The target is an RNA 2'-phosphotransferase from Solibacillus.

Target sequence: MTVSIGFYKKIYNWIMSEAKNEVIYRPFILDGNPYKSRLFLVGSNAIPFFKVEQGSEKGFADALLNRDLMEDLYNSEVQHAPREFKGSLHFAKWLQKELNETAVYTSLNTYQVESADELKEVKKENPEAFARGQVIFDEVLNEFQPEIIVLQGTAALNQFKAMYAEQLVIYNSTITKVQHLEAEGAFAEMLDHNGKKVHIFATRSMSYFGKDGSKFECFKNKICEILDN

Starting minibinder sequence: MTLDEISEKVYRSDEFDDKTIEKLNNILVDVAELYGSSDRDITLEEFLKLAKQVEEIHGQPDLIKKLVDFVKKLYAQ

Predicted structure:
Amino acid sequence: MTVSIGFYKKIYNWIMSEAKNEVIYRPFILDGNPYKSRLFLVGSNAIPFFKVEQGSEKGFADALLNRDLMEDLYNSEVQHAPREFKGSLHFAKWLQKELNETAVYTSLNTYQVESADELKEVKKENPEAFARGQVIFDEVLNEFQPEIIVLQGTAALNQFKAMYAEQLVIYNSTITKVQHLEAEGAFAEMLDHNGKKVHIFATRSMSYFGKDGSKFECFKNKICEILDN
Amino acid sequence: MTLDEISEKVYRSDEFDDKTIEKLNNILVDVAELYGSSDRDITLEEFLKLAKQVEEIHGQPDLIKKLVDFVKKLYAQ
């Protein structure tokens, strides 16, 4: 078994719609042991790569636990190769090569939709399913307890600030836009339930990362400063 | 403590690399099958008895020893 007994049970509970017995949520994609991953990379919503067919639920769950399996599934189904996922793979390679670290890749709302606009329609039409997507993110965060949260994109930044407003300590409230926050390193901090500090970063979507992240050098240096120390 | 909780403690441990963690977790699955549950409390005595049965069935004495030593520490705390 590639993960703990109790954790494997949680994956099935998280991905499935109880009412329809179908995969609705993508709680994360792992690139290692999530209990030892020091970093979360967080988008706004879970952009689906493919539709999970009836009877493929186990294969999907297994792919959540293994980036190579997820990449294989994505390549076999290729209609929705989001640049953000490709950029996230390149970020993962940089993180492993430079820092010998792995990350948990997740979304503030884990409900699988193509866009933030479609997520708004889910909120209107099925508010309980929308809310569960946010609850799953919070449960994933509490389970794995990273040292760093990287919010990629303005939508993720705004959603995170709204969800955790009472817990966040923002260092400089006059800097609000992602393009400026990206240069600041950690722009905020919060405490996890064990009282451990979590450093909060914001950056552009990894869709702009490219092969080696040459446009992200300031952000990469700020990440190194925290993870090397 | 349940076998689910023991399994999570193994995964959080800094004592083992990830390959060893997976192998120890496979042993815990075998123990859970013999015990009949992974979410019911198990005593240290019950765990040690079942771990020895797994060793007799599947071998791997070095991995069993690593797991047993780790679990003994969990119960001592």

All structures and outcomes here are computed predictions, untested by experiment.

## Mutant 1: Y11K+E22M

In the starting design, the first parent, Y11 of helix 1 lies against target T2, V3, S4 and Y35 and hydrogen-bonds to the T2 and V3 backbone. Binder E22 grazes target M1 and T2. Under Y11K+E22M, interaction with the target is predicted to be disfavoured. No reliable pose emerges, possibly because a flexible lysine cannot replace the ring's broad surface.

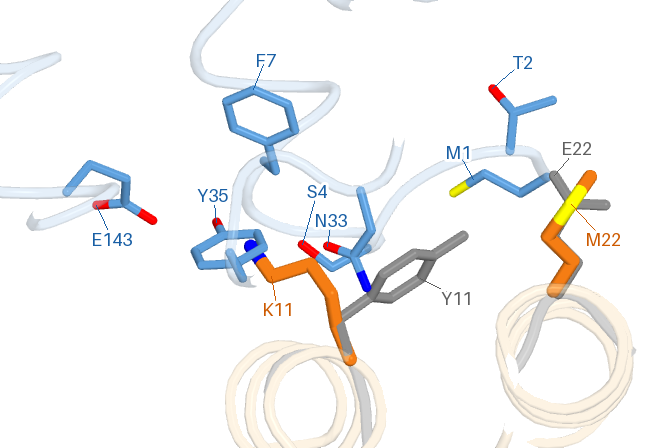
Y11K+E22M laid onto the parent's pose near target M1, T2, S4 and Y35, with old side chains gray, new ones orange and target residues blue. These views use one predicted model apiece and draw its polar contacts as dashes; the description keeps to bonds found in a majority of the models.

## Mutant 2: R12Q+E22P

Binder R12 rests on target Y35 and hydrogen-bonds to the E143 backbone, while E22 lies at the interface's edge. R12Q+E22P amounts to a predicted downgrade to binding. The binder's placement is again uncertain. Glutamine lacks arginine's reach, and proline may distort helix 2.

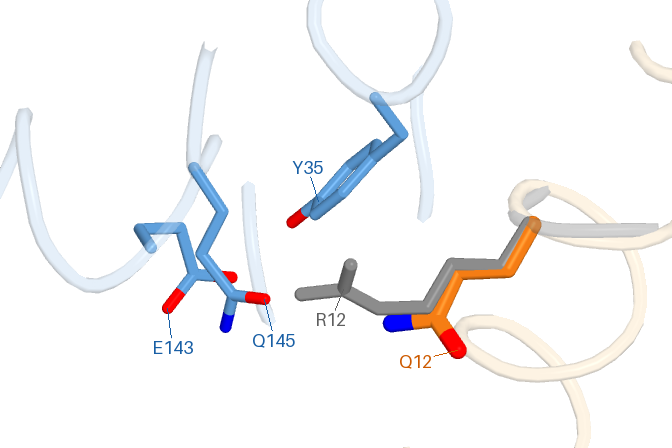
R12Q laid onto the parent's pose near target Y35, E143 and Q145.

## Mutant 3: S7F+R12K+S13T

Binder S7 sits against target S4 and I5, hydrogen-bonding to the I5 backbone. R12 spans target Y35 and E143, and the S13 backbone bonds to target K36. Following S7F+R12K+S13T, the modelled complex shows impaired binding. Without a dependable pose the cause is unclear, although phenylalanine may crowd the serine's site.

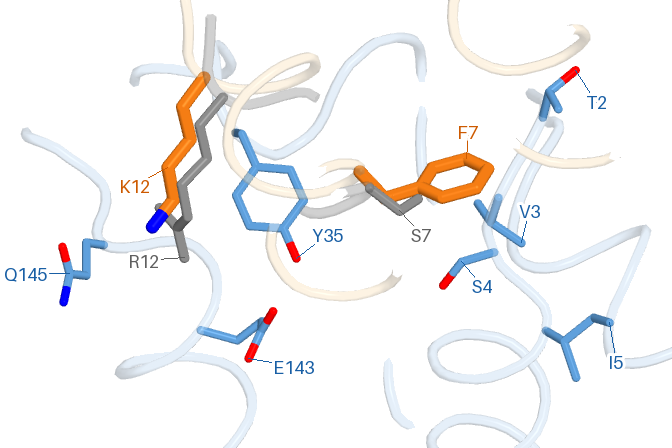
S7F and R12K with target S4, I5, Y35 and E143.

## Mutant 4: E8R+Y11F

Binder E8 lies near the similarly charged target E143, and Y11 both packs and hydrogen-bonds against the target's N-terminus. For E8R+Y11F, we would expect binding to be far stronger than the parent's. R8 forms a salt bridge with E143, while F11 retains the ring's packing without the hydroxyl's bonds. Turning repulsion into attraction is a likely contributor, though neither mutation is tested alone. This mutant becomes the parent.

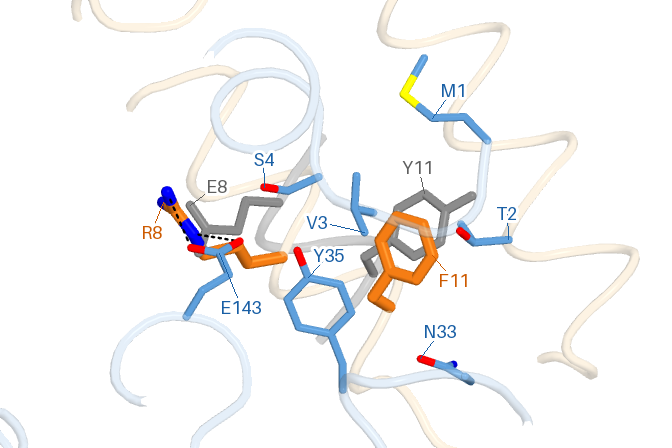
E8R and Y11F with target T2, V3, S4, Y35 and E143.

## Mutant 5: D18E+I21V+L28V

On helix 2, D18 hydrogen-bonds to target N33, I21 brushes target N33 and K36, and L28 skims target I5. Under D18E+I21V+L28V, the modelled interaction is disfavoured, and the parent stays. V28 packs against I5, but V21 loses touch, E18 shifts to target G32, and binder N25 loses its bond to the target V3 backbone. Aspartate's shorter reach may suit N33 better.

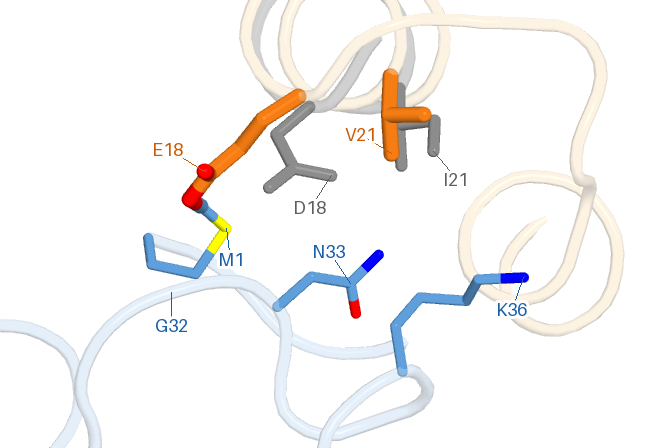
D18E and I21V with target G32, N33 and K36.

## Mutant 6: F11N+N25E

Binder F11 covers target T2, V3, S4 and Y35, and N25 hydrogen-bonds to the V3 backbone. F11N+N25E is a large predicted downgrade to binding. N11 keeps its backbone bond to target N33 but packs only against Y35, and E25 hardly reaches V3. Both changes probably loosen the hold on the target's N-terminus, since asparagine is small and glutamate cannot donate a hydrogen bond.

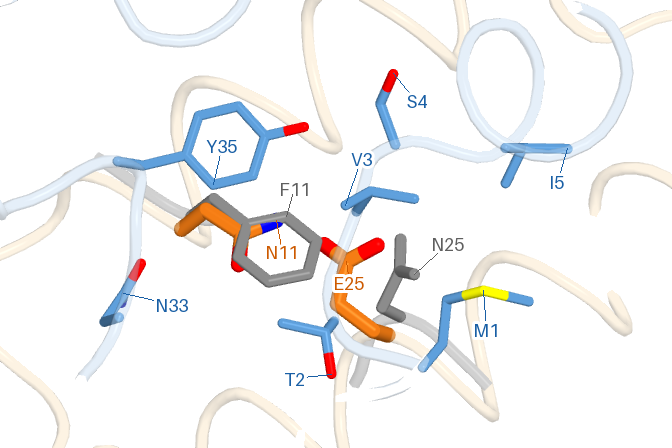
F11N and N25E with target T2, V3, S4, N33 and Y35.

## Mutant 7: V10L+E15A+D30L

Binder V10, E15 and D30 make no lasting contact with the target. Following V10L+E15A+D30L, the complex shows improved predicted binding. The new residues also stay clear, although binder D4 gains a hydrogen bond to target S4. Contacts explain little here; leucine's preference for helices may steady the fold. All three mutations are carried forward.

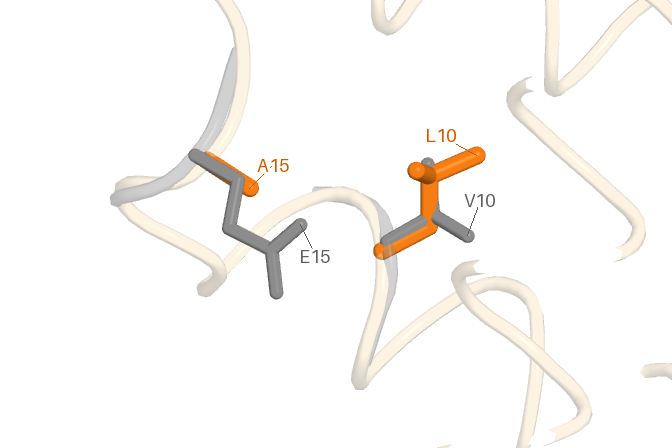
V10L and E15A, with no target residue close enough to be drawn.

## Mutant 8: R12Y+F16Q+L28V

Binder R12 engages target Y35 and the E143 backbone, whereas F16 and L28 only graze target K36 and I5, respectively. For R12Y+F16Q+L28V, we would expect weaker binding than the parent's. Y12 still meets Y35 but loses the E143 bond, Q16 remains marginal, and V28 packs against I5. Salt bridges appear elsewhere, yet binder F11 slips from target S4. Packing alone may be insufficient at position 12.

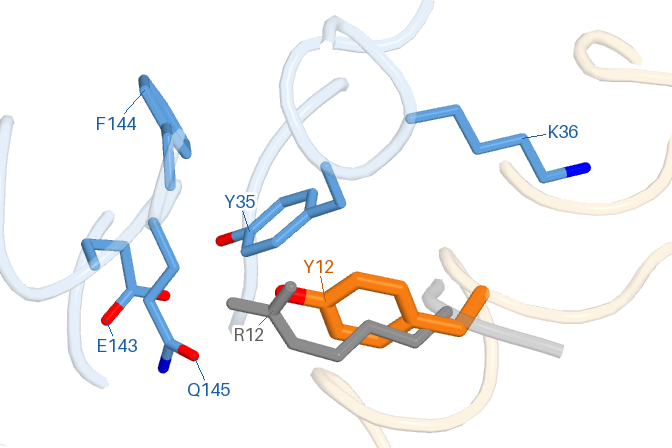
R12Y with target Y35, K36 and E143.

## Mutant 9: R8S+V29I

Binder R8 leans on target Y35 and pairs with E143, and V29 touches target I5. Under R8S+V29I, interaction is predicted to be disfavoured. I29 extends to target M1, but S8 only brushes target S4, and binder D4 loses its bond to S4. The missing salt bridge is a plausible cause, consistent with mutant 4.

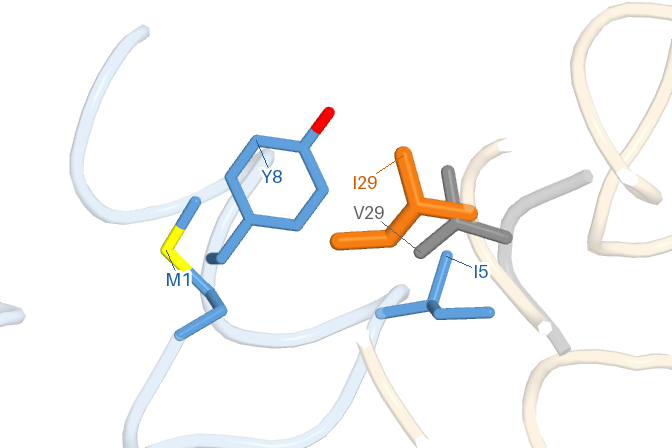
V29I with target M1, I5 and Y8.

## Mutant 10: S7H+N25V

Binder S7 and N25 hydrogen-bond to the target backbone at I5 and V3, respectively. S7H+N25V is a predicted downgrade to binding. H7 bonds to both backbone sites and V25 packs against target M1, but binder D4 and F11 lose their contacts with target S4. As with phenylalanine, a ring at position 7 may displace its neighbours.

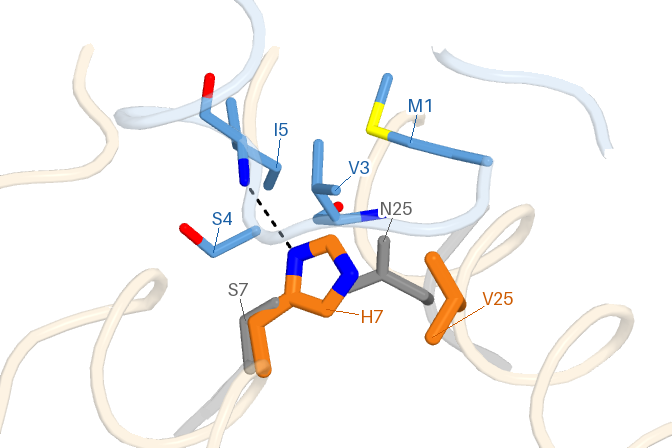
S7H and N25V with target M1, V3, S4 and I5.

## Mutant 11: V29A+S38Y

Binder V29, on helix 2, and S38, in a loop, both touch target I5. Following V29A+S38Y, the modelled complex shows improved binding. A29 largely withdraws, while Y38 spreads across target I5, G6 and K9. Binder D4 gains a bond to the I5 backbone, and binder D14 and E22 form salt bridges with target K36 and R67, respectively. The ring may cover the target helix while alanine lets the binder settle, but their effects cannot be separated. This mutant becomes the parent.

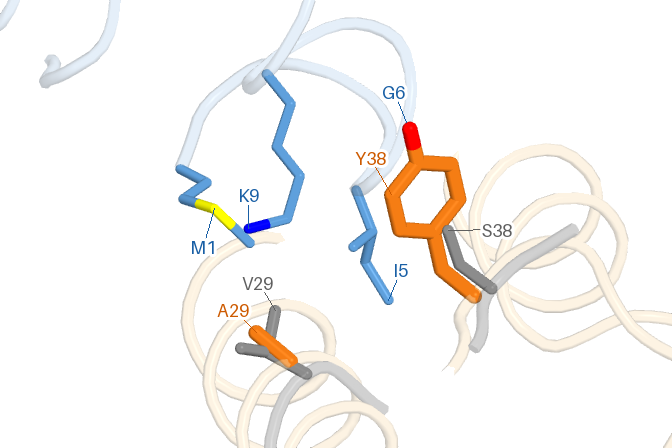
V29A and S38Y with target M1, I5, G6 and K9.

## Mutant 12: L3V+I21V+Y38H

Binder L3 skims target I5, I21 brushes target N33 and K36, and Y38 covers target I5, G6 and K9. For L3V+I21V+Y38H, we would expect binding roughly on par with that of the parent, which is retained. V3 of the binder stays peripheral, V21 loses contact, and binder D18 loses its bond to N33. H38 covers the same patch as tyrosine, suggesting that either flat ring serves.

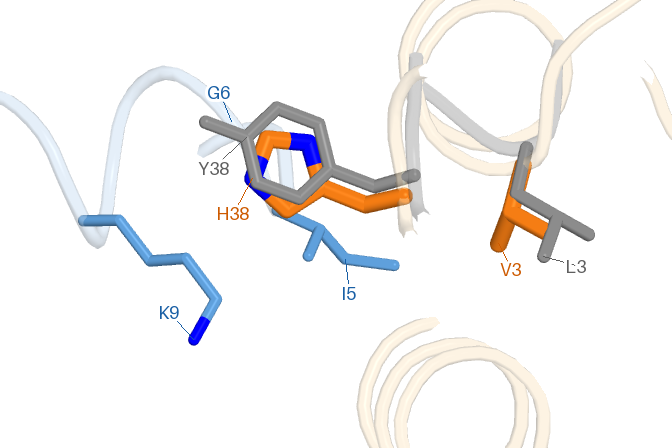
Y38H and L3V with target I5, G6 and K9.

## Mutant 13: D4Y+R12M+A29M

Binder D4 hydrogen-bonds to target S4 and the I5 and G6 backbone, and R12 to the target Y35 and E143 backbone. A29 grazes target M1 and I5. Under D4Y+R12M+A29M, the computed interaction is disfavoured. Y4 bonds to E143 instead, M12 only packs against Y35, and M29 reaches target M1, I5 and Y8. The added packing apparently fails to repay the lost backbone bonds, which at position 4 probably cap the target helix.

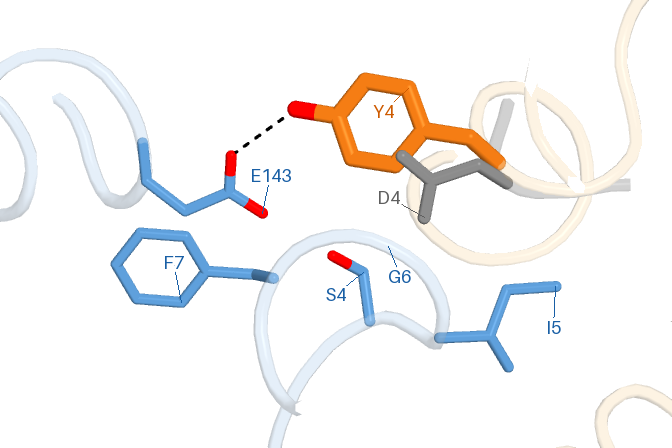
D4Y with target S4, I5, G6 and E143.

## Mutant 14: F11H+L24G+K73R

Binder F11 lies between the target's N-terminus and Y35, while L24 and K73 have no persistent target contact. F11H+L24G+K73R represents a predicted downgrade to binding. H11 gains a bond to the target M1 backbone but leaves S4, and the salt bridges to target K36 and R67 vanish. G24 and R73 remain off the interface. The smaller, polar ring may fit less well, or glycine may destabilise helix 2.

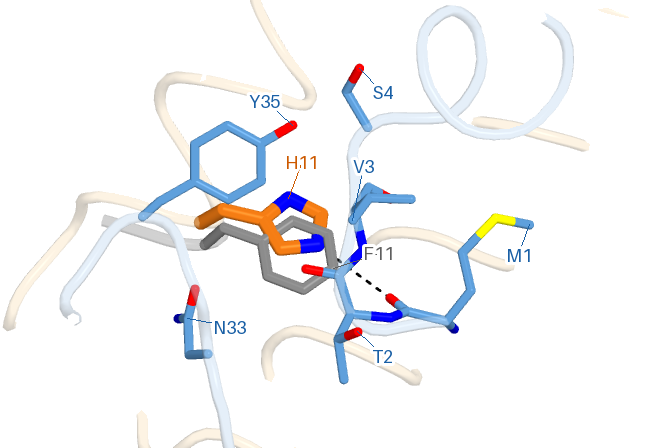
F11H with target M1, T2, V3, S4 and Y35.

## Mutant 15: D14N+I21L+A29N

Binder D14 pairs with target K36, I21 skirts target N33 and K36, and A29 lightly meets target M1 and I5. Following D14N+I21L+A29N, the complex shows impaired predicted binding. N14 keeps only a hydrogen bond to K36, L21 stays marginal, and N29 presses on I5, whose backbone loses its bond to binder D4. The lost charge pair and a polar group against isoleucine may both contribute.

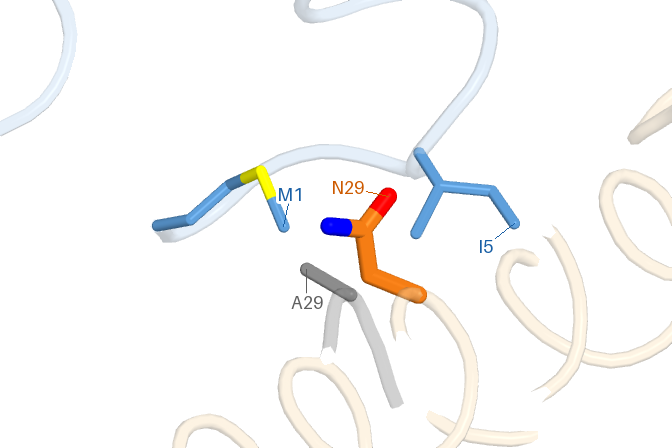
A29N with target M1 and I5.

## Mutant 16: D4E+N25H

Binder D4 hydrogen-bonds to target S4, I5 and G6, and N25 to the target V3 backbone. For D4E+N25H, we would expect weaker binding than the parent's. E4 preserves its bonds but brings negative charge near target E143, and H25 trades the V3 bond for packing against target M1, S4 and I5. Binder R8 and R12 also lose contacts with target Y35. Repulsion and the missing backbone bond are both plausible causes.

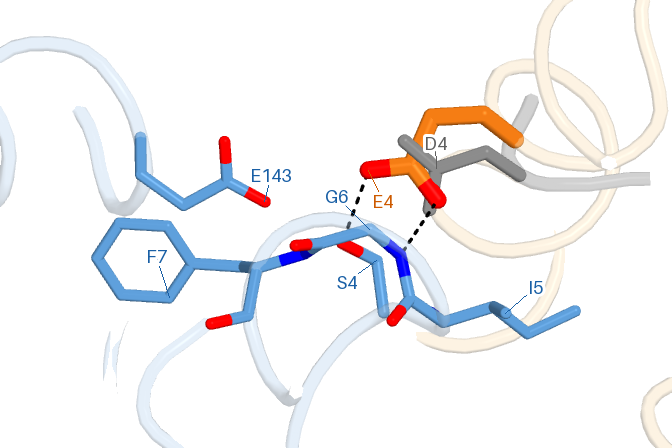
D4E with target S4, I5, G6 and E143.

## Mutant 17: F11N+D18N

Binder F11 packs across target T2, V3, S4 and Y35, and D18 hydrogen-bonds to target N33. Under F11N+D18N, interaction is predicted to be strongly disfavoured. N18 preserves the aspartate's contacts, whereas N11 again abandons T2, V3 and S4. Both mutants carrying F11N fall sharply, which points to the missing ring.

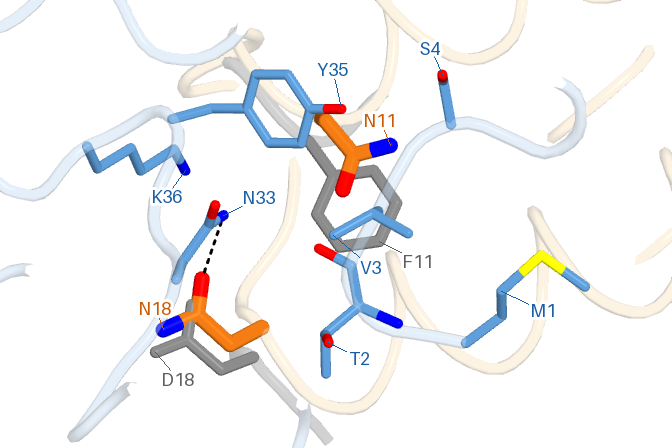
F11N and D18N with target T2, V3, S4, N33 and Y35.

## What the predictions favour

The best design is mutant 11, which carries E8R+V10L+Y11F+E15A+V29A+D30L+S38Y. It has a confidently modelled interface and far better predicted binding than the starting design.

Final sequence: MTLDEISRKLFRSDAFDDKTIEKLNNILALVAELYGSYDRDITLEEFLKLAKQVEEIHGQPDLIKKLVDFVKKLYAQ

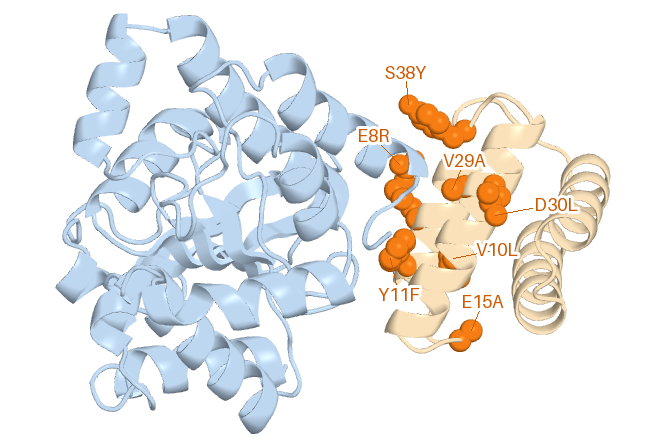
The final complex, with the target pale blue, the binder pale orange and side chains that differ from the start as orange spheres.

Because mutations are always combined, the preferences at single positions remain inferences. The predictions favour a large aromatic ring at binder position 11, between the target's N-terminus and Y35, and arginines at 8 and 12, the first pairing with target E143 and the second bonding to the backbone nearby. They favour short polar side chains, D4, S7 and N25, along the target backbone from V3 to G6. A flat ring at 38 covers target I5, G6 and K9, alongside a small residue at 29. At the rim, binder D14, D18 and E22 complement target K36, N33 and R67, respectively.

The same predictions argue against negative charge near target E143, bulk at binder position 7, small or flexible polar residues at 11, and exchanging backbone hydrogen bonds for extra packing.